# Fitting a minibinder to a sigma-70 region 4 domain protein

The binder covers a largely hydrophobic surface of helices and loops, edged with polar side chains and exposed backbone. It belongs to an Erwiniaceae protein containing an RNA polymerase sigma factor 70 region 4 type 2 domain.

Target: MAAVDLNHFSYLNKFFPELTEIQSTHVCMLVFSSLSAEEIAEYRNVTVDTVKDSLVAAQKRLKASNMKLLRGIVVLRVMMSISCFMYGSSLA

Starting 88-residue minibinder: SELEEIARLLERAFALLERGESGRAEAAEVVEEIFDRIERIVGGGDRELRFIRRKFRERRSNLETVRNAARYLFIKYAELLEEAEARQ

Computed backbone of the complex, before any changes:
């Protein structure tokens, strides 16, 4: 088994070409798991600074001026992308 | 199918959550049912799913927690649906 496990959130990485795999994982955990940066760090066995640095990088790459906007951008990107994928494939 | 039932439950959960706090408690129960169904599909060894479920249970009195859990489960549903369609 690999030392780092990016399980369920790796599916979402394709919706965030601006972000590294680690950045997209951390931001999606923040947004969809209701976890603090400290809890994410605990779950992933990394330092809190590692998580915070990746969230700041994700914020900059997604051009979000604050964390509230970052959360909104992430929710919108994921929910709209999945919905369009599901409904777009069924349109004739 | 199991995925079709999960989709119906997700639709119900989001509809309840549109009511805000008045729908929270019922939405939380629907979210628990979705967790049960997904765990039956993926097996009880999914560490991430169990961790997220535990955090949900600790905080389900909070409306935003229930809403985020429903979103997480929608994402998992989409993943499972894509995997099932790829096998055809």
């Amino acid at each position: 088994m690999a030392a780092v496990d990016l399980n369920h959130f790796s599916y979402l990485n394709k919706f965030f070409p601006e972000l590294t795999e680690i950045q997209s994982t951390h931001v999606c955990m923040l947004v969809f798991s209701s976890l603090s940066a400290e809890e994410i760090a605990e779950y992933r066995n990394v330092t809190v600074d590692t998580v915070k640095d990746s969230l700041v990088a994700a914020q900059k790459r997604l051009k979000a001026s604050n964390m509230k906007l970052l959360r909104g951008i992430v929710v919108l990107r994921v929910m709209m992308s999945i919905s369009c994928f599901m409904y777009g494939s069924s349109l004739a | 199918s199991e995925l079709e039932e999960i989709a119906r439950l997700l639709e119900r959960a989001f509809a309840l959550l549109e009511r805000g706090e008045s729908g929270r408690a019922e939405a939380a129960e629907v979210v628990e049912e979705i967790f049960d169904r997904i765990e039956r599909i993926v097996g009880g060894g999914d560490r991430e799913l169990r961790f997220i479920r535990r955090k949900f249970r600790e905080r389900r009195s909070n409306l935003e927690t229930v809403r985020n859990a429903a979103r997480y489960l929608f994402i998992k549903y989409a993943e499972l649906l894509e995997e099932a369609e790829a096998r055809q």

Binder helix 3 lies against target F9, L35, E39 and Y43, while helix 4 runs from the target's F32–S34 loop toward Y11, I82 and M86. All structures and outcomes here are computed, with no experiment behind them. Each variant is built from and compared with the working design, the best so far.

## Variant 1

R59G, E64Q, Y72F and E82D are classified as strongly affinity-reducing in the prediction. The model cannot place this variant reliably. Glycine removes the side chain that bonds to target E39 and the S34 backbone, and the shorter D82 may not reach target Y11 and K14.

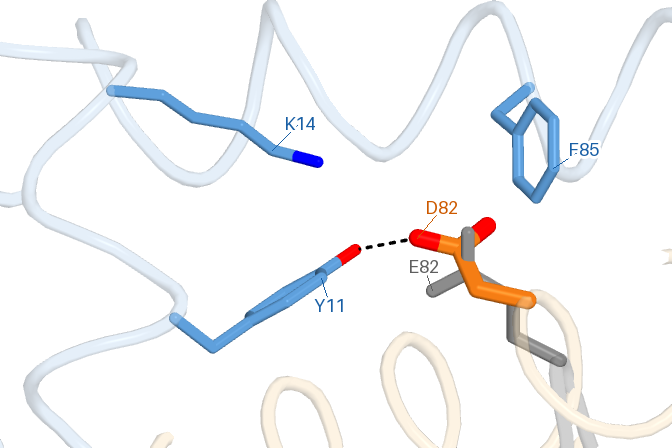
E82D beside target Y11, K14 and F85, with the old side chain gray, the new one orange and target residues blue. In every panel, a dashed line is a polar contact in that particular model; the text follows the consensus of the predictions, so the two can differ.

## Variant 2

The binder bearing R47I, I75V, A78M and L81F is predicted to outperform the starting design. In a shifted pose, V75 meets target Y11, L12 and F15, while M78 and F81 both rest on target F85. I47 gives up arginine's contact with target Y43. New hydrophobic packing may outweigh lost hydrogen bonds to target S34, though no substitution is tested alone. This becomes the working design.

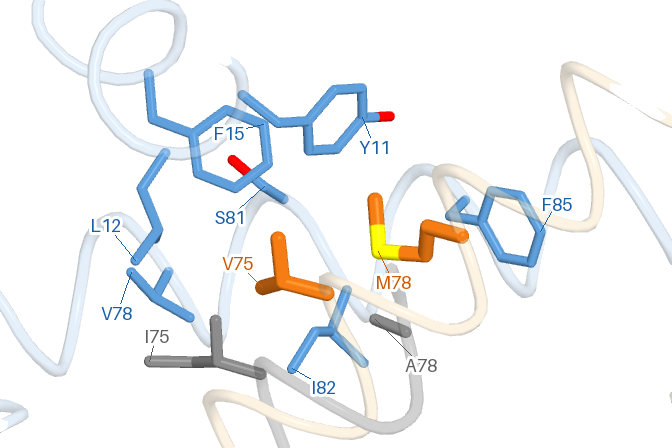
I75V and A78M among target Y11, L12, F15, I82 and F85.

## Variant 3

Per the model, binding after G44S, R50F, F81M and E82K moves sharply downward. No dependable pose emerges. E82K reverses the charge of target Y11's hydrogen-bond partner, and F81M removes a ring from beside target F85; either could contribute.

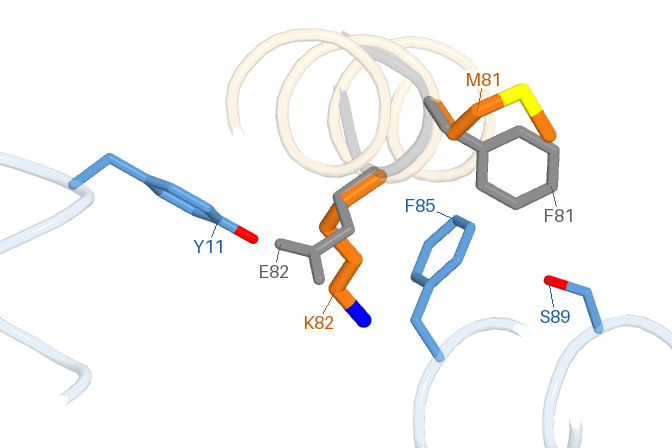
E82K and F81M laid onto the earlier pose, near target Y11, F85 and S89.

## Variant 4

For K55N, V75F, Y77W and E79L, the predicted binding verdict is strongly unfavorable. The binder's placement is uncertain. Phenylalanine may be too bulky for valine's place among target Y11, L12 and F15, and asparagine lacks the long chain that K55 lays against target L35.

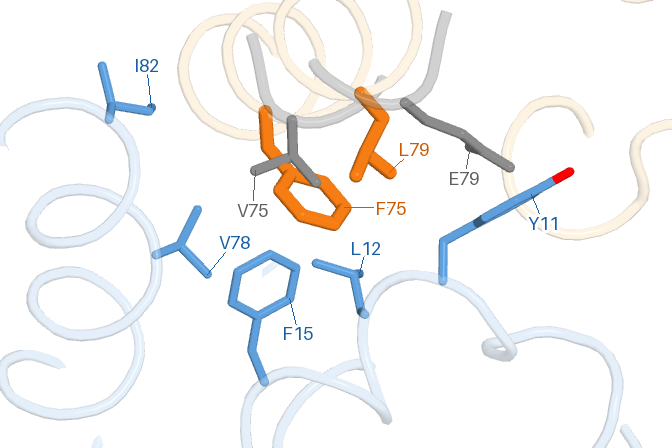
V75F and E79L near target Y11, L12 and F15.

## Variant 5

R24E, R71Q, F74Y and E79F push predicted binding far downward. Without a trustworthy pose, only the old contacts offer clues. Binder R71 lies along target V75 and M79, which glutamine may cover less well, and F74Y brings a hydroxyl to nonpolar target I82 and M86.

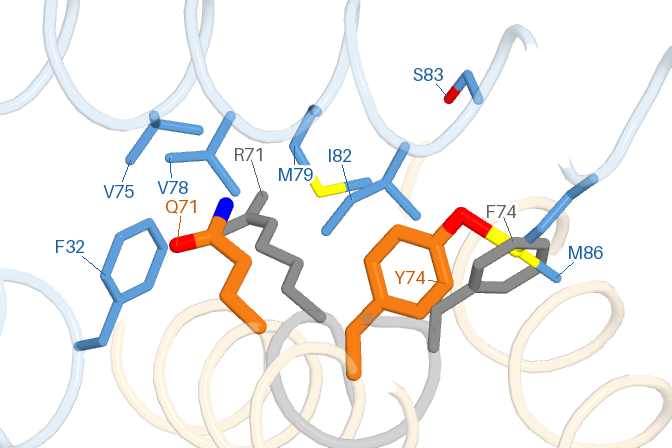
F74Y and R71Q beside target V75, M79, I82 and M86.

## Variant 6

The model classes R50I, R59T, R71F and F81L as strongly affinity-reducing. It finds no convincing arrangement. Threonine cannot keep R59's salt bridge to target E39, and a rigid ring may follow target V75 and M79 less readily than flexible R71.

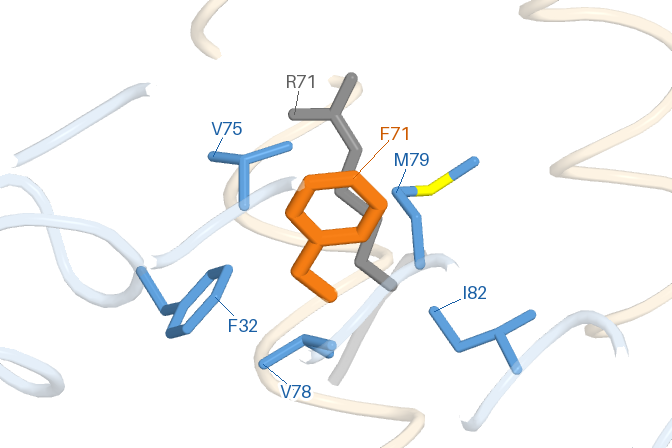
R71F near target F32, V75 and M79.

## Variant 7

The binder bearing I47R, R59K, E79K and F81L is predicted to underperform the working design. R47 gains a salt bridge to target D5, and K59 keeps the one to target E39. However, the pose moves: binder position 81 leaves target F85, F74 leaves target M86 and V75 leaves target F15. The added charge pair apparently does not repay that packing.

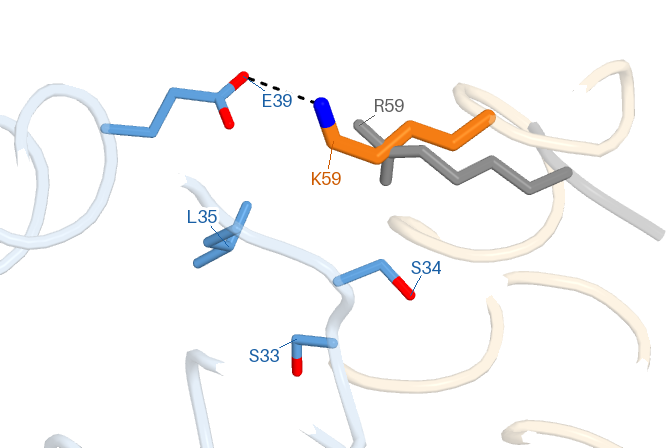
R59K beside target S34 and E39.

## Variant 8

Modelled binding after G45N, I47V, F74L and E79L drops steeply. The complex is too uncertain to read. Leucine may cover target I82 and M86 less fully than F74, while E79L removes a charge beside target Y11.

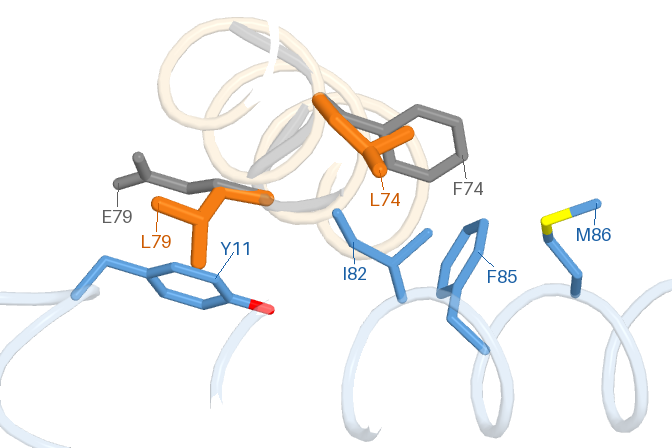
F74L and E79L laid onto the earlier pose, near target Y11, I82 and M86.

## Variant 9

For A69H, K76V, M78A and F81L, the computed binding verdict is strongly favorable. Where alanine has no lasting contact, H69 touches target S33 and hydrogen-bonds to the side chain and backbone of target S34. V76 newly meets target H8, and the shifted pose lets binder D46 bond to that histidine. A78 and L81 restore the starting residues, touching target I82 and F85 respectively.

Histidine can donate and accept hydrogen bonds, which plausibly suits this serine loop, but its contribution is not isolated. All four substitutions enter the working design.

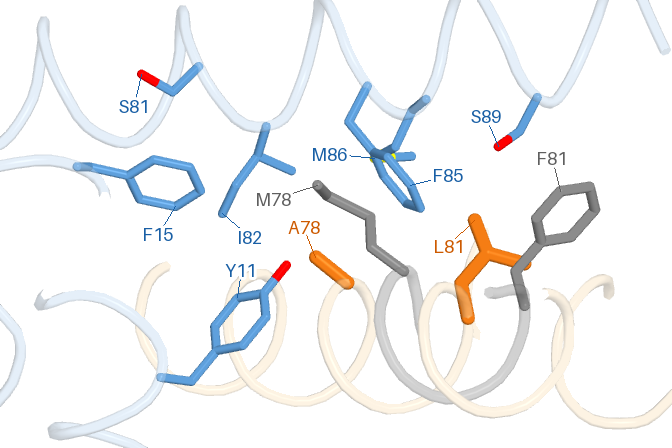
M78A and F81L beside target I82, F85 and M86.

## Variant 10

H69F, Y77F, E79F and E85A push modelled binding sharply downward. F69 still touches target S33 but cannot hydrogen-bond to S34, and F79 replaces a hydrogen bond to target H8 with simple contact. These polar sites seem to need more than coverage.

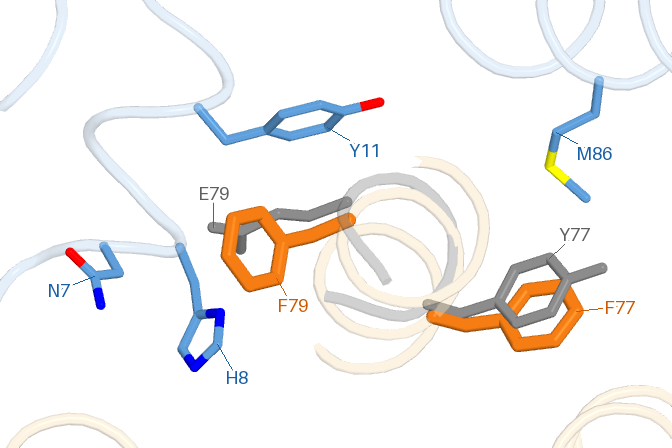
E79F and Y77F near target H8, Y11 and M86.

## Variant 11

Y72F, Y77F, A78V and E79F are predicted to be strongly affinity-reducing. Without their hydroxyls, F72 loses target H8 and F77 loses target M86. F79 again forfeits the hydrogen bond to target H8. V78 adds contact with target Y11, apparently too little to compensate.

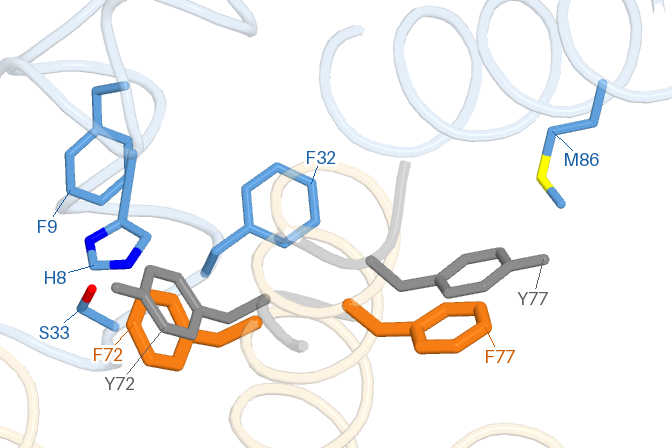
Y72F and Y77F with target H8, F9, F32 and M86.

## Variant 12

The binder bearing E48Q, R59K, E79D and E85R falls far short of the working design in the prediction. E48 hydrogen-bonds to the backbone of target H8 and F9, whereas Q48 turns to that of target D5. K59 and D79 retain their predecessors' polar bonds. Suspicion therefore falls on the lost carboxylate, a good partner for backbone amides at a helix's start, although binder N68 and H69 also lose backbone bonds.

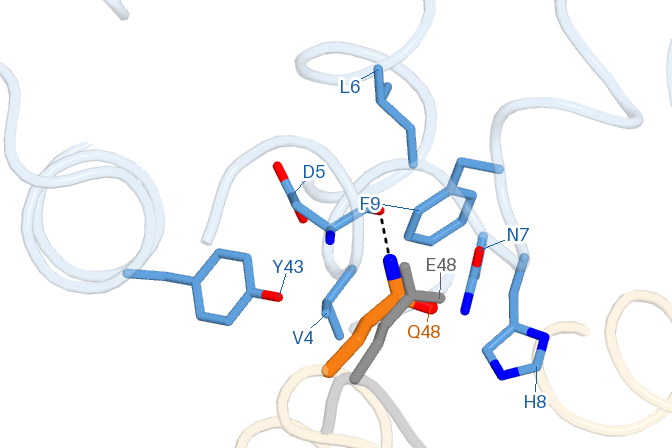
E48Q among target D5, H8, F9 and Y43.

## Variant 13

Per the model, binding after E48H, R59N, Y72W and F74W moves far downward. H48 trades the bonds to the target's H8–F9 backbone for one to target Y43. Short, neutral N59 reaches neither target E39 nor S34. Both tryptophans keep the existing partners, so the polar losses are the likelier cause.

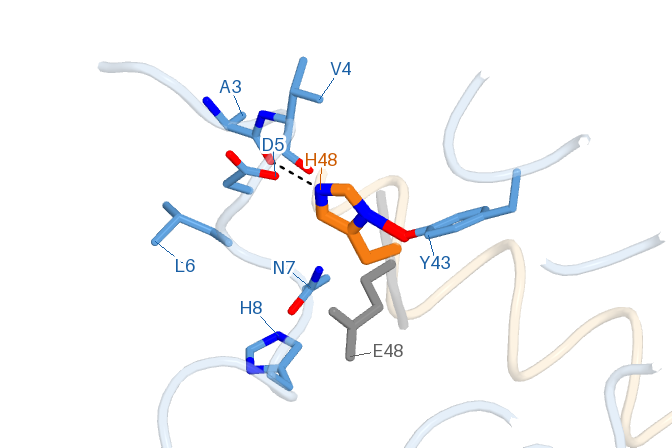
E48H beside target N7, H8 and Y43.

## Variant 14

For G45D, Y77F, E79L and E85A, the predicted verdict is strongly unfavorable. L79 stays against target H8 and Y11 but loses the hydrogen bond to H8. F77 keeps target M86, and D45 and A85 have no regular partners, making the lost bond a plausible contributor.

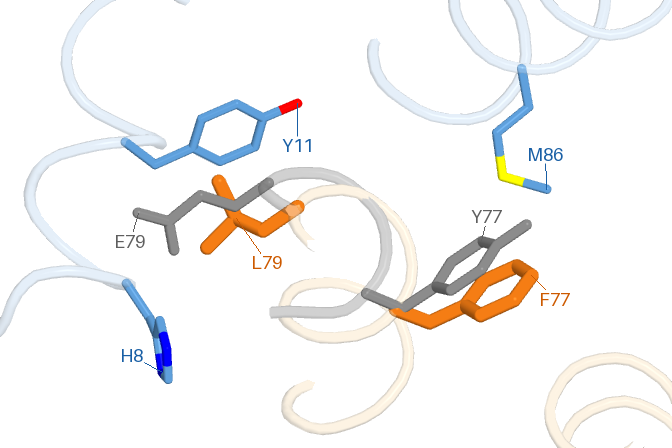
E79L and Y77F near target H8, Y11 and M86.

## Variant 15

D46E, I52V, V75E and E85K push computed binding steeply downward. E46 and V52 keep target H8 and F9 respectively. E75 bonds to target S81 but puts a charge against target L12 and F15, probably at a cost. The pose shifts, and binder N68 loses its bond to the target's S33 backbone.

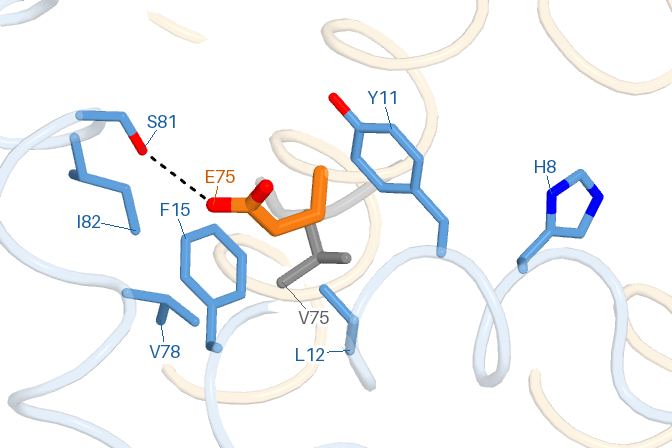
V75E among target Y11, L12, F15 and S81.

## Variant 16

The prediction classes F51N, R71M, F74W and E79N as strongly affinity-reducing. N51 loses target L35, and W74 moves from target M79 and M86 toward F15 and F85 as the binder repositions. Binder N79 finds new hydrogen bonds, but both it and E48 lose theirs to target H8. The new contacts seem a poor exchange.

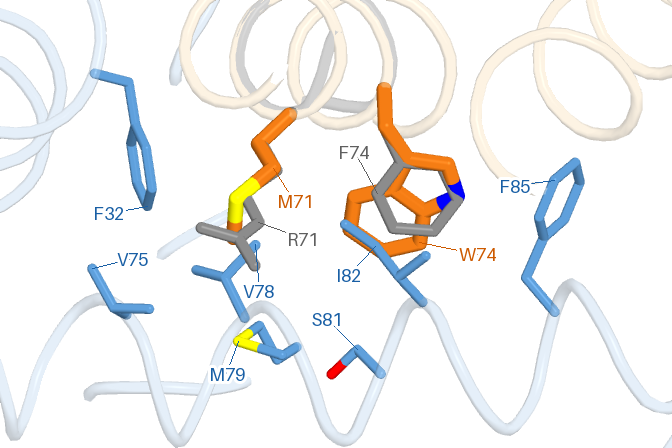
F74W and R71M near target F32, M79, I82 and F85, with the old binder laid onto the new pose.

## Variant 17

The binder bearing T65N, Y72V, E79W and E85W is expected to bind far worse than the working design. No credible pose results. Valine is probably too small to span target H8, F9 and F32 as Y72 does, and E79W removes a carboxylate bonded to target H8.

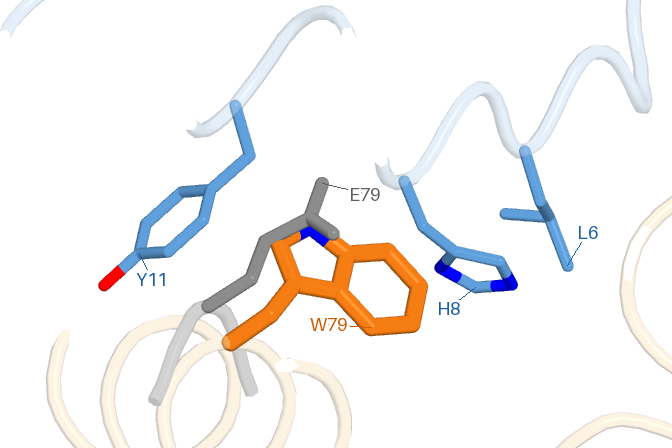
E79W beside target L6, H8 and Y11.

## What this target wants

The best design is variant 9, which differs from the start by R47I, A69H, I75V and K76V. It is predicted to bind far better, with a confidently modelled interface.

Final sequence: SELEEIARLLERAFALLERGESGRAEAAEVVEEIFDRIERIVGGGDIELRFIRRKFRERRSNLETVRNHARYLFVVYAELLEEAEARQ

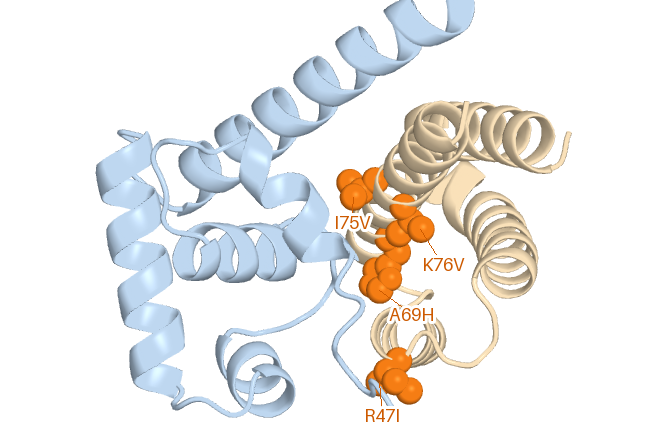
The final complex, with the target pale blue, the binder pale orange and side chains that differ from the start as orange spheres.

The predictions favor a hydrophobic center of well-matched side chains. Binder F51 covers target L35 and Y43, Y72 spans target H8, F9 and F32, and F74 lies on target M79, I82 and M86, with the long chain of binder R71 alongside. Compact nonpolar residues suit binder positions 75, 76 and 78, and leucine suffices at 81.

Around that center, they favor specific polar partners: binder E48 for the target's H8–F9 backbone, D46 and E79 for target H8, H69 for target S34, a long positive side chain at 59 for target E39, and E82 for target Y11 and K14.

They disfavor hydrophobic replacements for these polar residues, bulk or charge at binder position 75, and resized aromatic residues at 72 and 74. Because substitutions are always tested in groups, each of these preferences remains an inference.